# Editing a minibinder against a Pyricularia 3CxxC-type domain protein

A tyrosine on one of the target's strands meets four residues of a single binder helix. Around it lie several arginines, an extended loop and a helix with a hydrophobic face. The target is a 3CxxC-type domain-containing protein from Pyricularia, and the design is a helical minibinder of 68 residues.

Target sequence: MFPLLHPQIVDAVGKDICPAWENNAQQDGPCTNDYDTNVSGEFRCSNRACSKVWGSGLVAIRIMAFDDNRYNAIVYNQHCKKCNSLGIMKLDEARYVERVSYRLKKWAGVRQETPLYQAKSSPPHMDKLCEGCIQGHCRQGKRDDLISGFQNLAFS

Starting design: SSEERDRSIFSKLEDELQYSVEMGDEKGARRVARIIQRFIDRLEGTDPELAREFRRQFKEDFPRYFHQ

A model of the two together, with the target as the first chain:
Amino acid sequence: MFPLLHPQIVDAVGKDICPAWENNAQQDGPCTNDYDTNVSGEFRCSNRACSKVWGSGLVAIRIMAFDDNRYNAIVYNQHCKKCNSLGIMKLDEARYVERVSYRLKKWAGVRQETPLYQAKSSPPHMDKLCEGCIQGHCRQGKRDDLISGFQNLAFS
Amino acid sequence: SSEERDRSIFSKLEDELQYSVEMGDEKGARRVARIIQRFIDRLEGTDPELAREFRRQFKEDFPRYFHQ
Repeated sequence: MFPLLHPQIVDAVGKDICPAWENNAQQDGPCTNDYDTNVSGEFRCSNRACSKVWGSGLVAIRIMAFDDNRYNAIVYNQHCKKCNSLGIMKLDEARYVERVSYRLKKWAGVRQETPLYQAKSSPPHMDKLCEGCIQGHCRQGKRDDLISGFQNLAFS
Repeated sequence: SSEERDRSIFSKLEDELQYSVEMGDEKGARRVARIIQRFIDRLEGTDPELAREFRRQFKEDFPRYFHQ
């Protein structure tokens, strides 16, 4: 969690809403809405014997809404593919602020143009190394199943 | 409640479209947009007021992927 980025979120949403950071968010606790997407970061392996470094454009994030314009965001860690140790994350803070603020504004009904994002060129996403996939909050690992499930629900 | 289910499905479909856009996945975005349109078209037969609401919202949220 990155509660110290809350001032930048407030600046990014501007006058449209007054968001408040929810300190007591639970992984499986109630929320009024959520959205799973990706942010970016660099990782260093926590195993000093390994010391691998890797970048990811597919860092899993869960953005959660609560009552009274309260929010939280969980940024999920990744494991080293060489030794399976947890990474030490250096978050891309600008990407985090953009994803979270866009989503908060969308939930508040603030009109925004849908941005034109460039196609991501990223290494293959490895579900077993992604804590977001392990916790069930990563679209990368389940996207085809989700789309097929929505087709079944939408027409049943 | 069928309206609650339909609102949940529509919201989740819009989230899948938004995610496709965030990834720059134009092919995936067009696939999800077609699913949204078919969902709305079929809803027209059972709940035309809700279908009109969803059609308006889809057009506002994703004008690039809204047709007719």

All structures and outcomes here are computed predictions, untested by experiment. Each variant edits binder residues in the best design so far, and only improvements are carried forward.

## 1. Ser2→Gln

Ser2, at the start of the binder's first helix, makes no lasting contact with the target. Is Ser2→Gln favourable for binding?

Result: Neutral, with no predicted benefit or harm. Glutamine also stays clear of the target, which probably explains the tie.

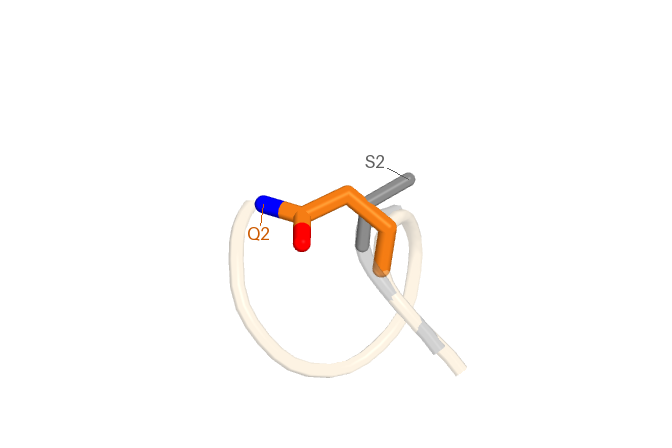
Ser2→Gln, with the old side chain gray and the new one orange; target residues, blue in other close-ups, are too distant to appear. Only one of the repeated predictions is pictured each time, with dashes for its possible hydrogen bonds; only those that persist from model to model count as bonds in the text.

## 2. Gln18→Glu and Met23→Asn

In helix 1, Gln18 rests against the target's Tyr35 and Tyr102. Met23 touches target Asn38 and Lys120, sharing a backbone hydrogen bond with the latter. What do Gln18→Glu and Met23→Asn do to the strength of the complex?

Result: They are predicted to weaken it. Glu18 gains salt bridges to target Arg103 and Lys106 but leaves Tyr35, while Asn23 loses Lys120 and only grazes the target. Lost packing may outweigh the new charge pairs, though neither edit can be blamed alone.

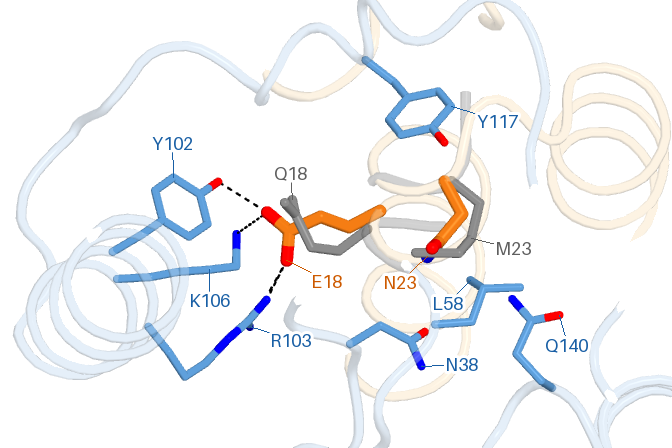
Gln18→Glu and Met23→Asn, with target residues including Asn38, Tyr102, Arg103 and Lys106.

## 3. Lys12→Ala

Lys12, in helix 1, lies against the target's Phe150. How would you describe the impact of Lys12→Ala on binding?

Result: Negative, by prediction. Alanine still touches Phe150, but its lone methyl group probably covers less of the ring than lysine's long hydrocarbon stem.

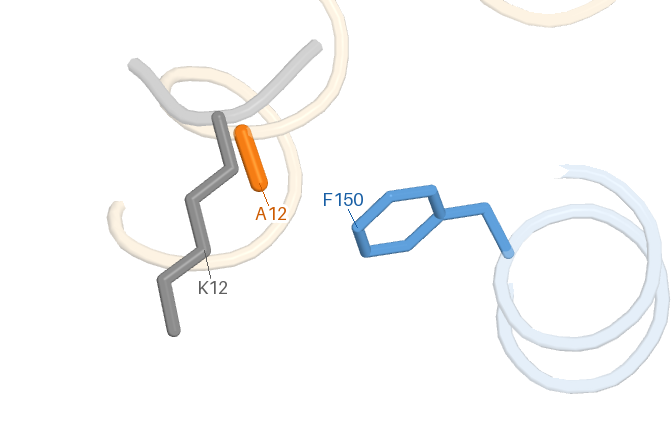
Lys12→Ala beside target Phe150.

## 4. Ser8→Arg and Asp61→Glu

Ser8, in helix 1, has no stable target contact, while Asp61, in helix 3, makes a backbone hydrogen bond to target Thr114. Would Ser8→Arg and Asp61→Glu tighten or loosen the grip?

Result: Tighten it, as modelled, and both edits are carried forward. Glu61 adds a salt bridge to target Lys106 and a bond between its backbone and that of Thr114, while Arg8 finds no steady partner. Glutamate's longer reach is a plausible cause, but the edits are not tested separately.

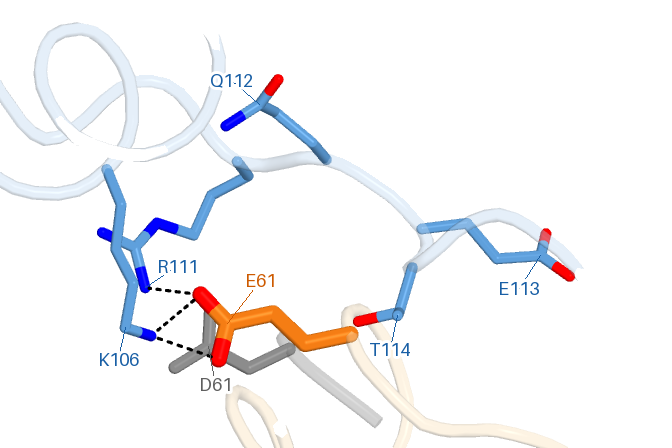
Asp61→Glu with target Lys106 and residues Arg111 to Thr114.

## 5. Arg38→Phe

Arg38, in helix 2, leans on the target's Phe155. Is Arg38→Phe an improvement or a regression over the best design so far?

Result: Neither; predicted binding is on par. Phenylalanine meets the same ring, suggesting that arginine's stem already supplies enough packing.

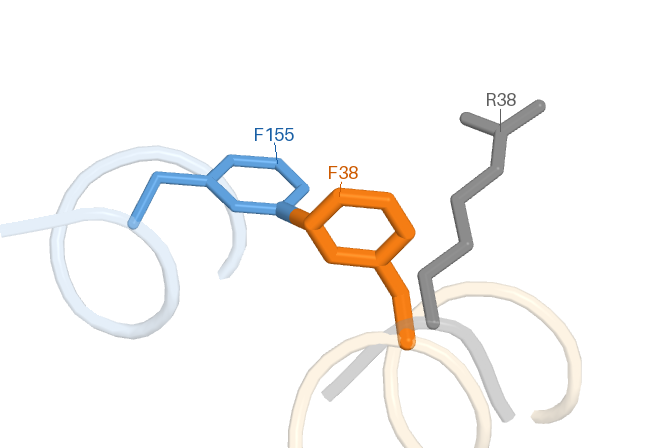
Arg38→Phe beside target Phe155.

## 6. Asp15→Val and Pro63→Ala

Asp15, in helix 1, touches target Tyr35 and forms a salt bridge with Arg103. Pro63, in helix 4, rests on target Glu113. Will the variant with Asp15→Val and Pro63→Ala bind worse?

Result: Yes, far worse in the prediction. Val15 keeps the Tyr35 contact but cannot pair with Arg103, and Ala63 hardly reaches Glu113. The missing salt bridge is a reasonable suspect, although either edit could contribute.

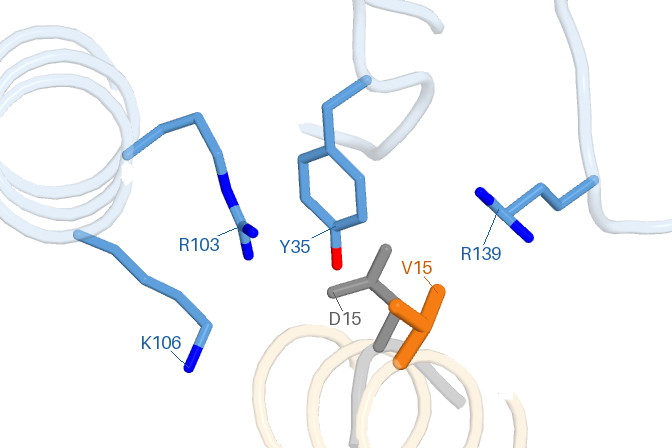
Asp15→Val with target Tyr35, Arg103, Lys106 and Arg139.

## 7. Glu22→Ala

Glu22, late in helix 1, hydrogen-bonds to the target's Tyr35 and Thr37, forms a salt bridge with Arg99 and touches Tyr117. Is Glu22→Ala a favourable change for binding?

Result: No, it is predicted to be strongly unfavourable. Alanine retains the Tyr117 contact and a backbone bond to Arg99. The salt bridge and both side-chain hydrogen bonds vanish, probably removing an anchor that joins a target strand and helix.

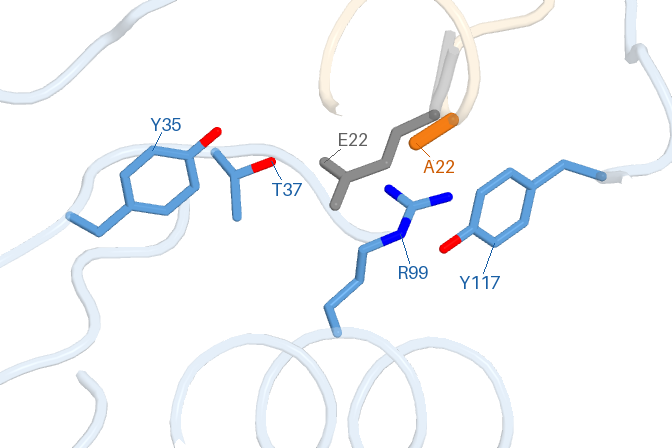
Glu22→Ala with target Tyr35, Thr37, Arg99 and Tyr117.

## 8. Ile9→Pro and Glu22→Lys

Ile9, in helix 1, touches target Leu153, while Glu22 holds its network around target Arg99. What do Ile9→Pro and Glu22→Lys do to the strength of the complex?

Result: They greatly weaken the computed complex. The binder cannot be placed reliably, so its new contacts are unknown. Proline tends to disrupt helices and lysine could repel Arg99, so either or both may be responsible.

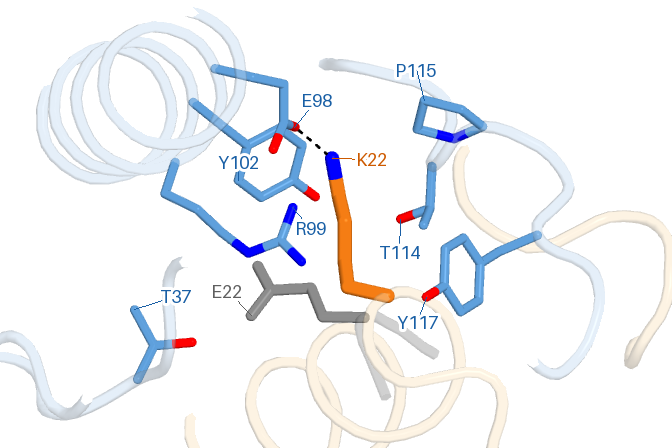
Glu22→Lys with target residues including Thr37, Glu98, Arg99 and Tyr117.

## 9. Tyr19→Phe and Arg64→Glu

Tyr19, in helix 1, sits among the target's Thr37, Arg139 and Arg143 and hydrogen-bonds to Asn38 and Gln140. Arg64, in helix 4, lies against target Leu116. What is the impact of Tyr19→Phe and Arg64→Glu on binding?

Result: Sharply negative, the prediction says. Phe19 occupies the same site but lacks the hydroxyl for those two hydrogen bonds, and Glu64 has no lasting contact. Both losses may matter, and their shares cannot be separated.

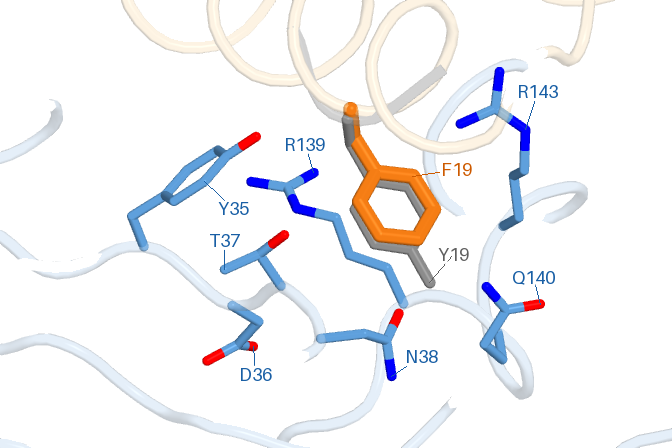
Tyr19→Phe with target residues including Thr37, Asn38, Gln140 and Arg143.

## 10. Glu14→Lys

Glu14, in helix 1, forms a salt bridge with target Lys106. Would Glu14→Lys tighten or loosen the grip?

Result: Loosen it considerably, as modelled. Lys14 has no steady partner, and the binder's Glu61 and Pro63 lose contacts with the target loop. A positive charge near Lys106 may unsettle that whole side of the interface.

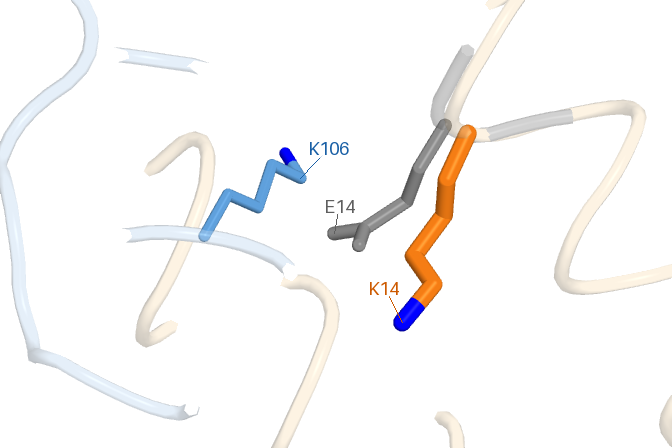
Glu14→Lys beside target Lys106.

## 11. Arg64→Ser

The binder's Arg64 rests on Leu116 in the target loop. Is Arg64→Ser an improvement or a regression?

Result: A regression in predicted binding. Serine makes no stable contact, plausibly because it cannot match arginine's reach.

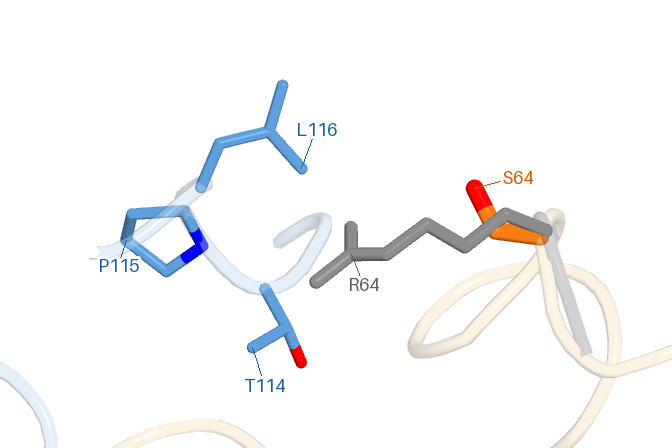
Arg64→Ser with target Thr114, Pro115 and Leu116.

## 12. Glu16→Ala

Glu16, in helix 1, pairs with target Arg139 and touches Phe150. Is the Glu16→Ala variant going to bind worse?

Result: Yes, it is expected to. Alanine loses both contacts and merely brushes target Arg143, while the binder's Tyr19 loses its bonds to Asn38 and Gln140. Glu16 may therefore help seat that tyrosine as well as supply a charge.

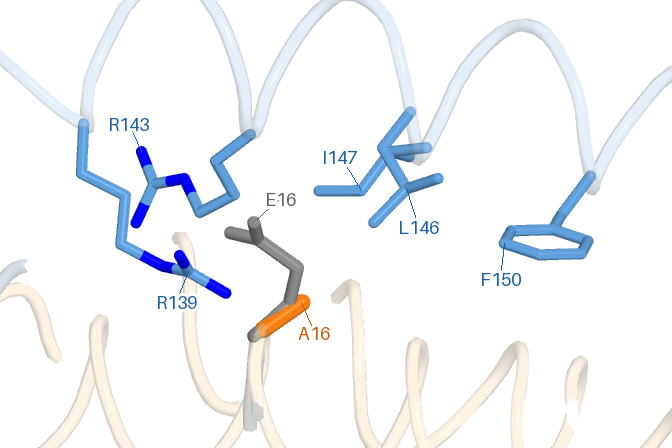
Glu16→Ala with target residues including Arg139, Arg143 and Phe150.

## 13. Glu22→Asp

The binder's Glu22 links target Tyr35, Thr37, Arg99 and Tyr117. Is Glu22→Asp, which offers the same charge on a shorter side chain, favourable for binding?

Result: No, the prediction is strongly unfavourable. Aspartate still hydrogen-bonds to Tyr35 and Thr37, but loses the Arg99 salt bridge and the packing against both tyrosines. This site appears to need length as well as charge.

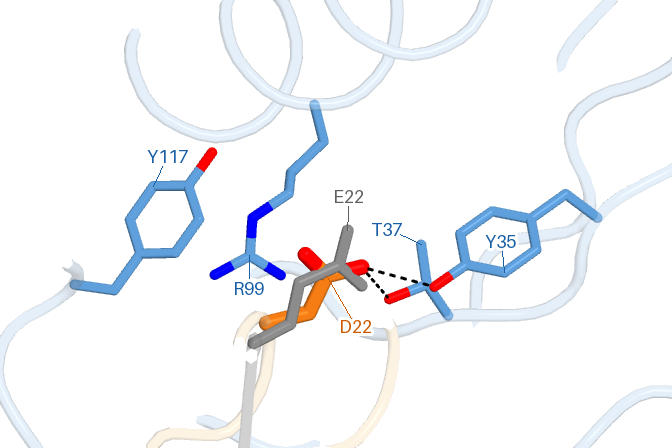
Glu22→Asp with target Tyr35, Thr37, Arg99 and Tyr117.

## 14. Lys12→Ile

The binder's Lys12 lies against the ring of target Phe150. What does Lys12→Ile do to the strength of the complex?

Result: Nothing notable is predicted. Isoleucine keeps the contact, suggesting that nonpolar bulk matters more here than charge. The binder's Glu16 leaves Phe150 with both isoleucine and alanine, so that loss alone is unlikely to explain alanine's penalty.

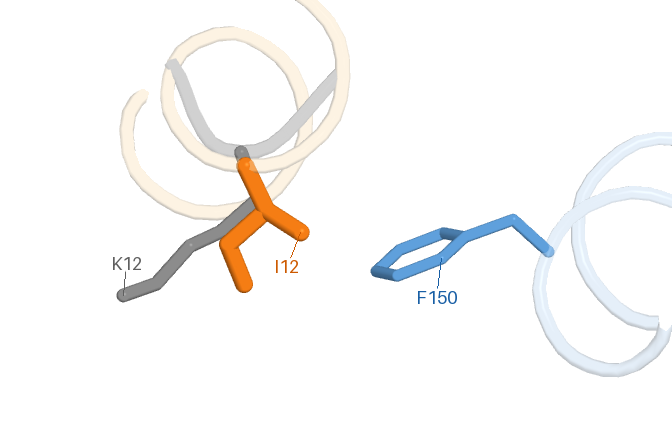
Lys12→Ile beside target Phe150.

## 15. Glu61→Gln

The binder's Glu61 has a salt bridge to target Lys106 and backbone bonds to Thr114. How would you describe the impact of Glu61→Gln?

Result: Negative for computed binding. Glutamine keeps the backbone bonds but offers Lys106 only a hydrogen bond. Since the two side chains are similar in size, the charge probably makes the difference.

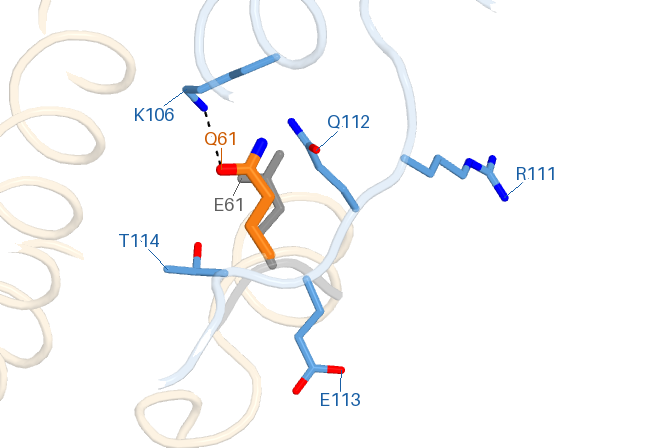
Glu61→Gln with target Lys106 and residues Arg111 to Thr114.

## 16. Arg64→Gln

The binder's Arg64 reaches across to target Leu116. Would Arg64→Gln tighten or loosen the grip?

Result: Loosen it greatly, by prediction. Like serine and glutamate, glutamine holds no steady contact, so arginine's length, its charge or both seem important. The contacts do not explain why glutamine fares worse than serine.

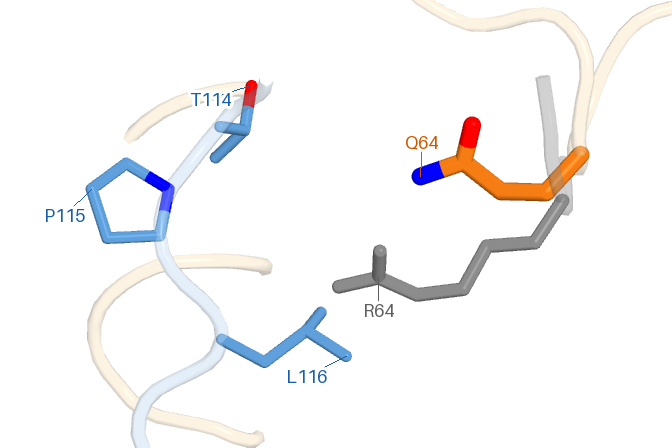
Arg64→Gln with target Thr114, Pro115 and Leu116.

## 17. Pro63→Ser

The binder's Pro63 sits against target Glu113. Is Pro63→Ser an improvement or a regression?

Result: Neither; modelled binding is about level. Serine hydrogen-bonds to Glu113, which may compensate for the lost packing.

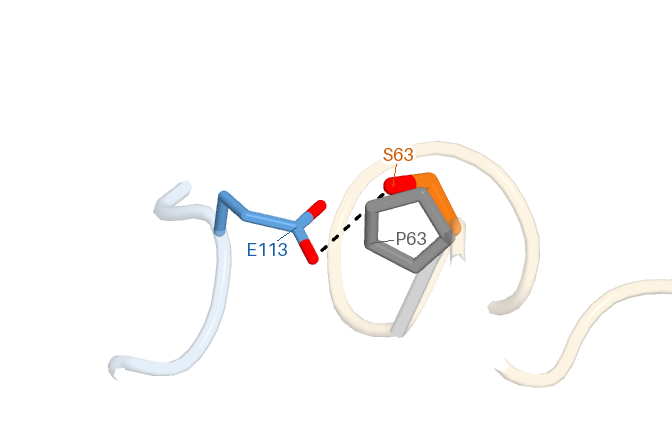
Pro63→Ser beside target Glu113.

## 18. Phe62→Tyr

Phe62, in the loop between binder helices 3 and 4, touches target Thr114. Is the Phe62→Tyr variant going to bind worse?

Result: No, it is predicted to bind better, and the edit is kept. Tyrosine still rests on Thr114, while neighbouring Glu61 gains a hydrogen bond to target Tyr102 and gives up one to Thr114. The new hydroxyl has no evident target partner, so a small local adjustment is only a tentative explanation.

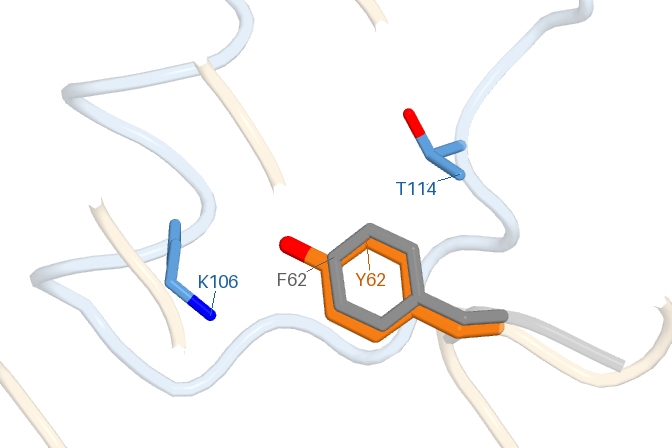
Phe62→Tyr with target Lys106 and Thr114.

## What this target wants from a binder

The best design overall is variant 18, which carries Ser8→Arg, Asp61→Glu and Phe62→Tyr. It is predicted to bind far better than the starting design, and its interface is modelled with confidence.

Final design: SSEERDRRIFSKLEDELQYSVEMGDEKGARRVARIIQRFIDRLEGTDPELAREFRRQFKEEYPRYFHQ

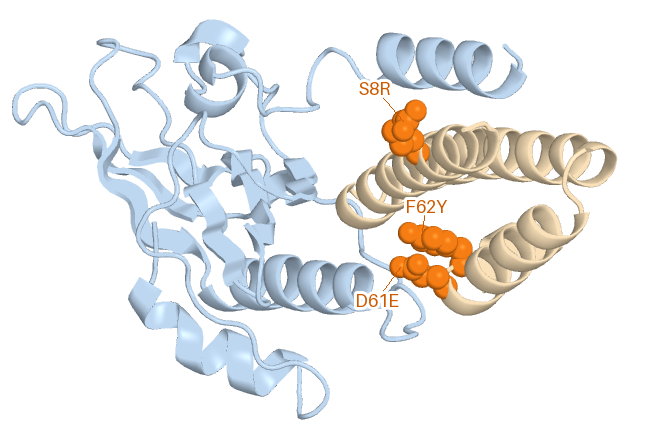
The final complex, with the target pale blue, the binder pale orange and side chains that differ from the start shown as orange spheres.

The predictions favour acidic side chains along binder helix 1, facing the target's positive charges. Position 22 needs glutamate's full reach to engage Arg99 along with Tyr35 and Thr37, while glutamates at 14 and 16 pair with target Lys106 and Arg139. The binder's Asp15, Gln18, Tyr19 and Met23 also look worth keeping, though the evidence comes only from paired edits.

Near the target's extended loop, the favoured side chains are glutamate at 61, tyrosine at 62 and arginine at 64, with either proline or serine at 63. The target's hydrophobic helix appears to accept different side chains with enough bulk: lysine or isoleucine at binder position 12, and arginine or phenylalanine at 38.

The predictions argue against shortening Glu22, neutralising or reversing the acids that meet the target's arginines and lysine, trimming position 12 to alanine, or replacing Arg64 with a shorter polar residue. General chemistry adds a caution against proline in the middle of helix 1.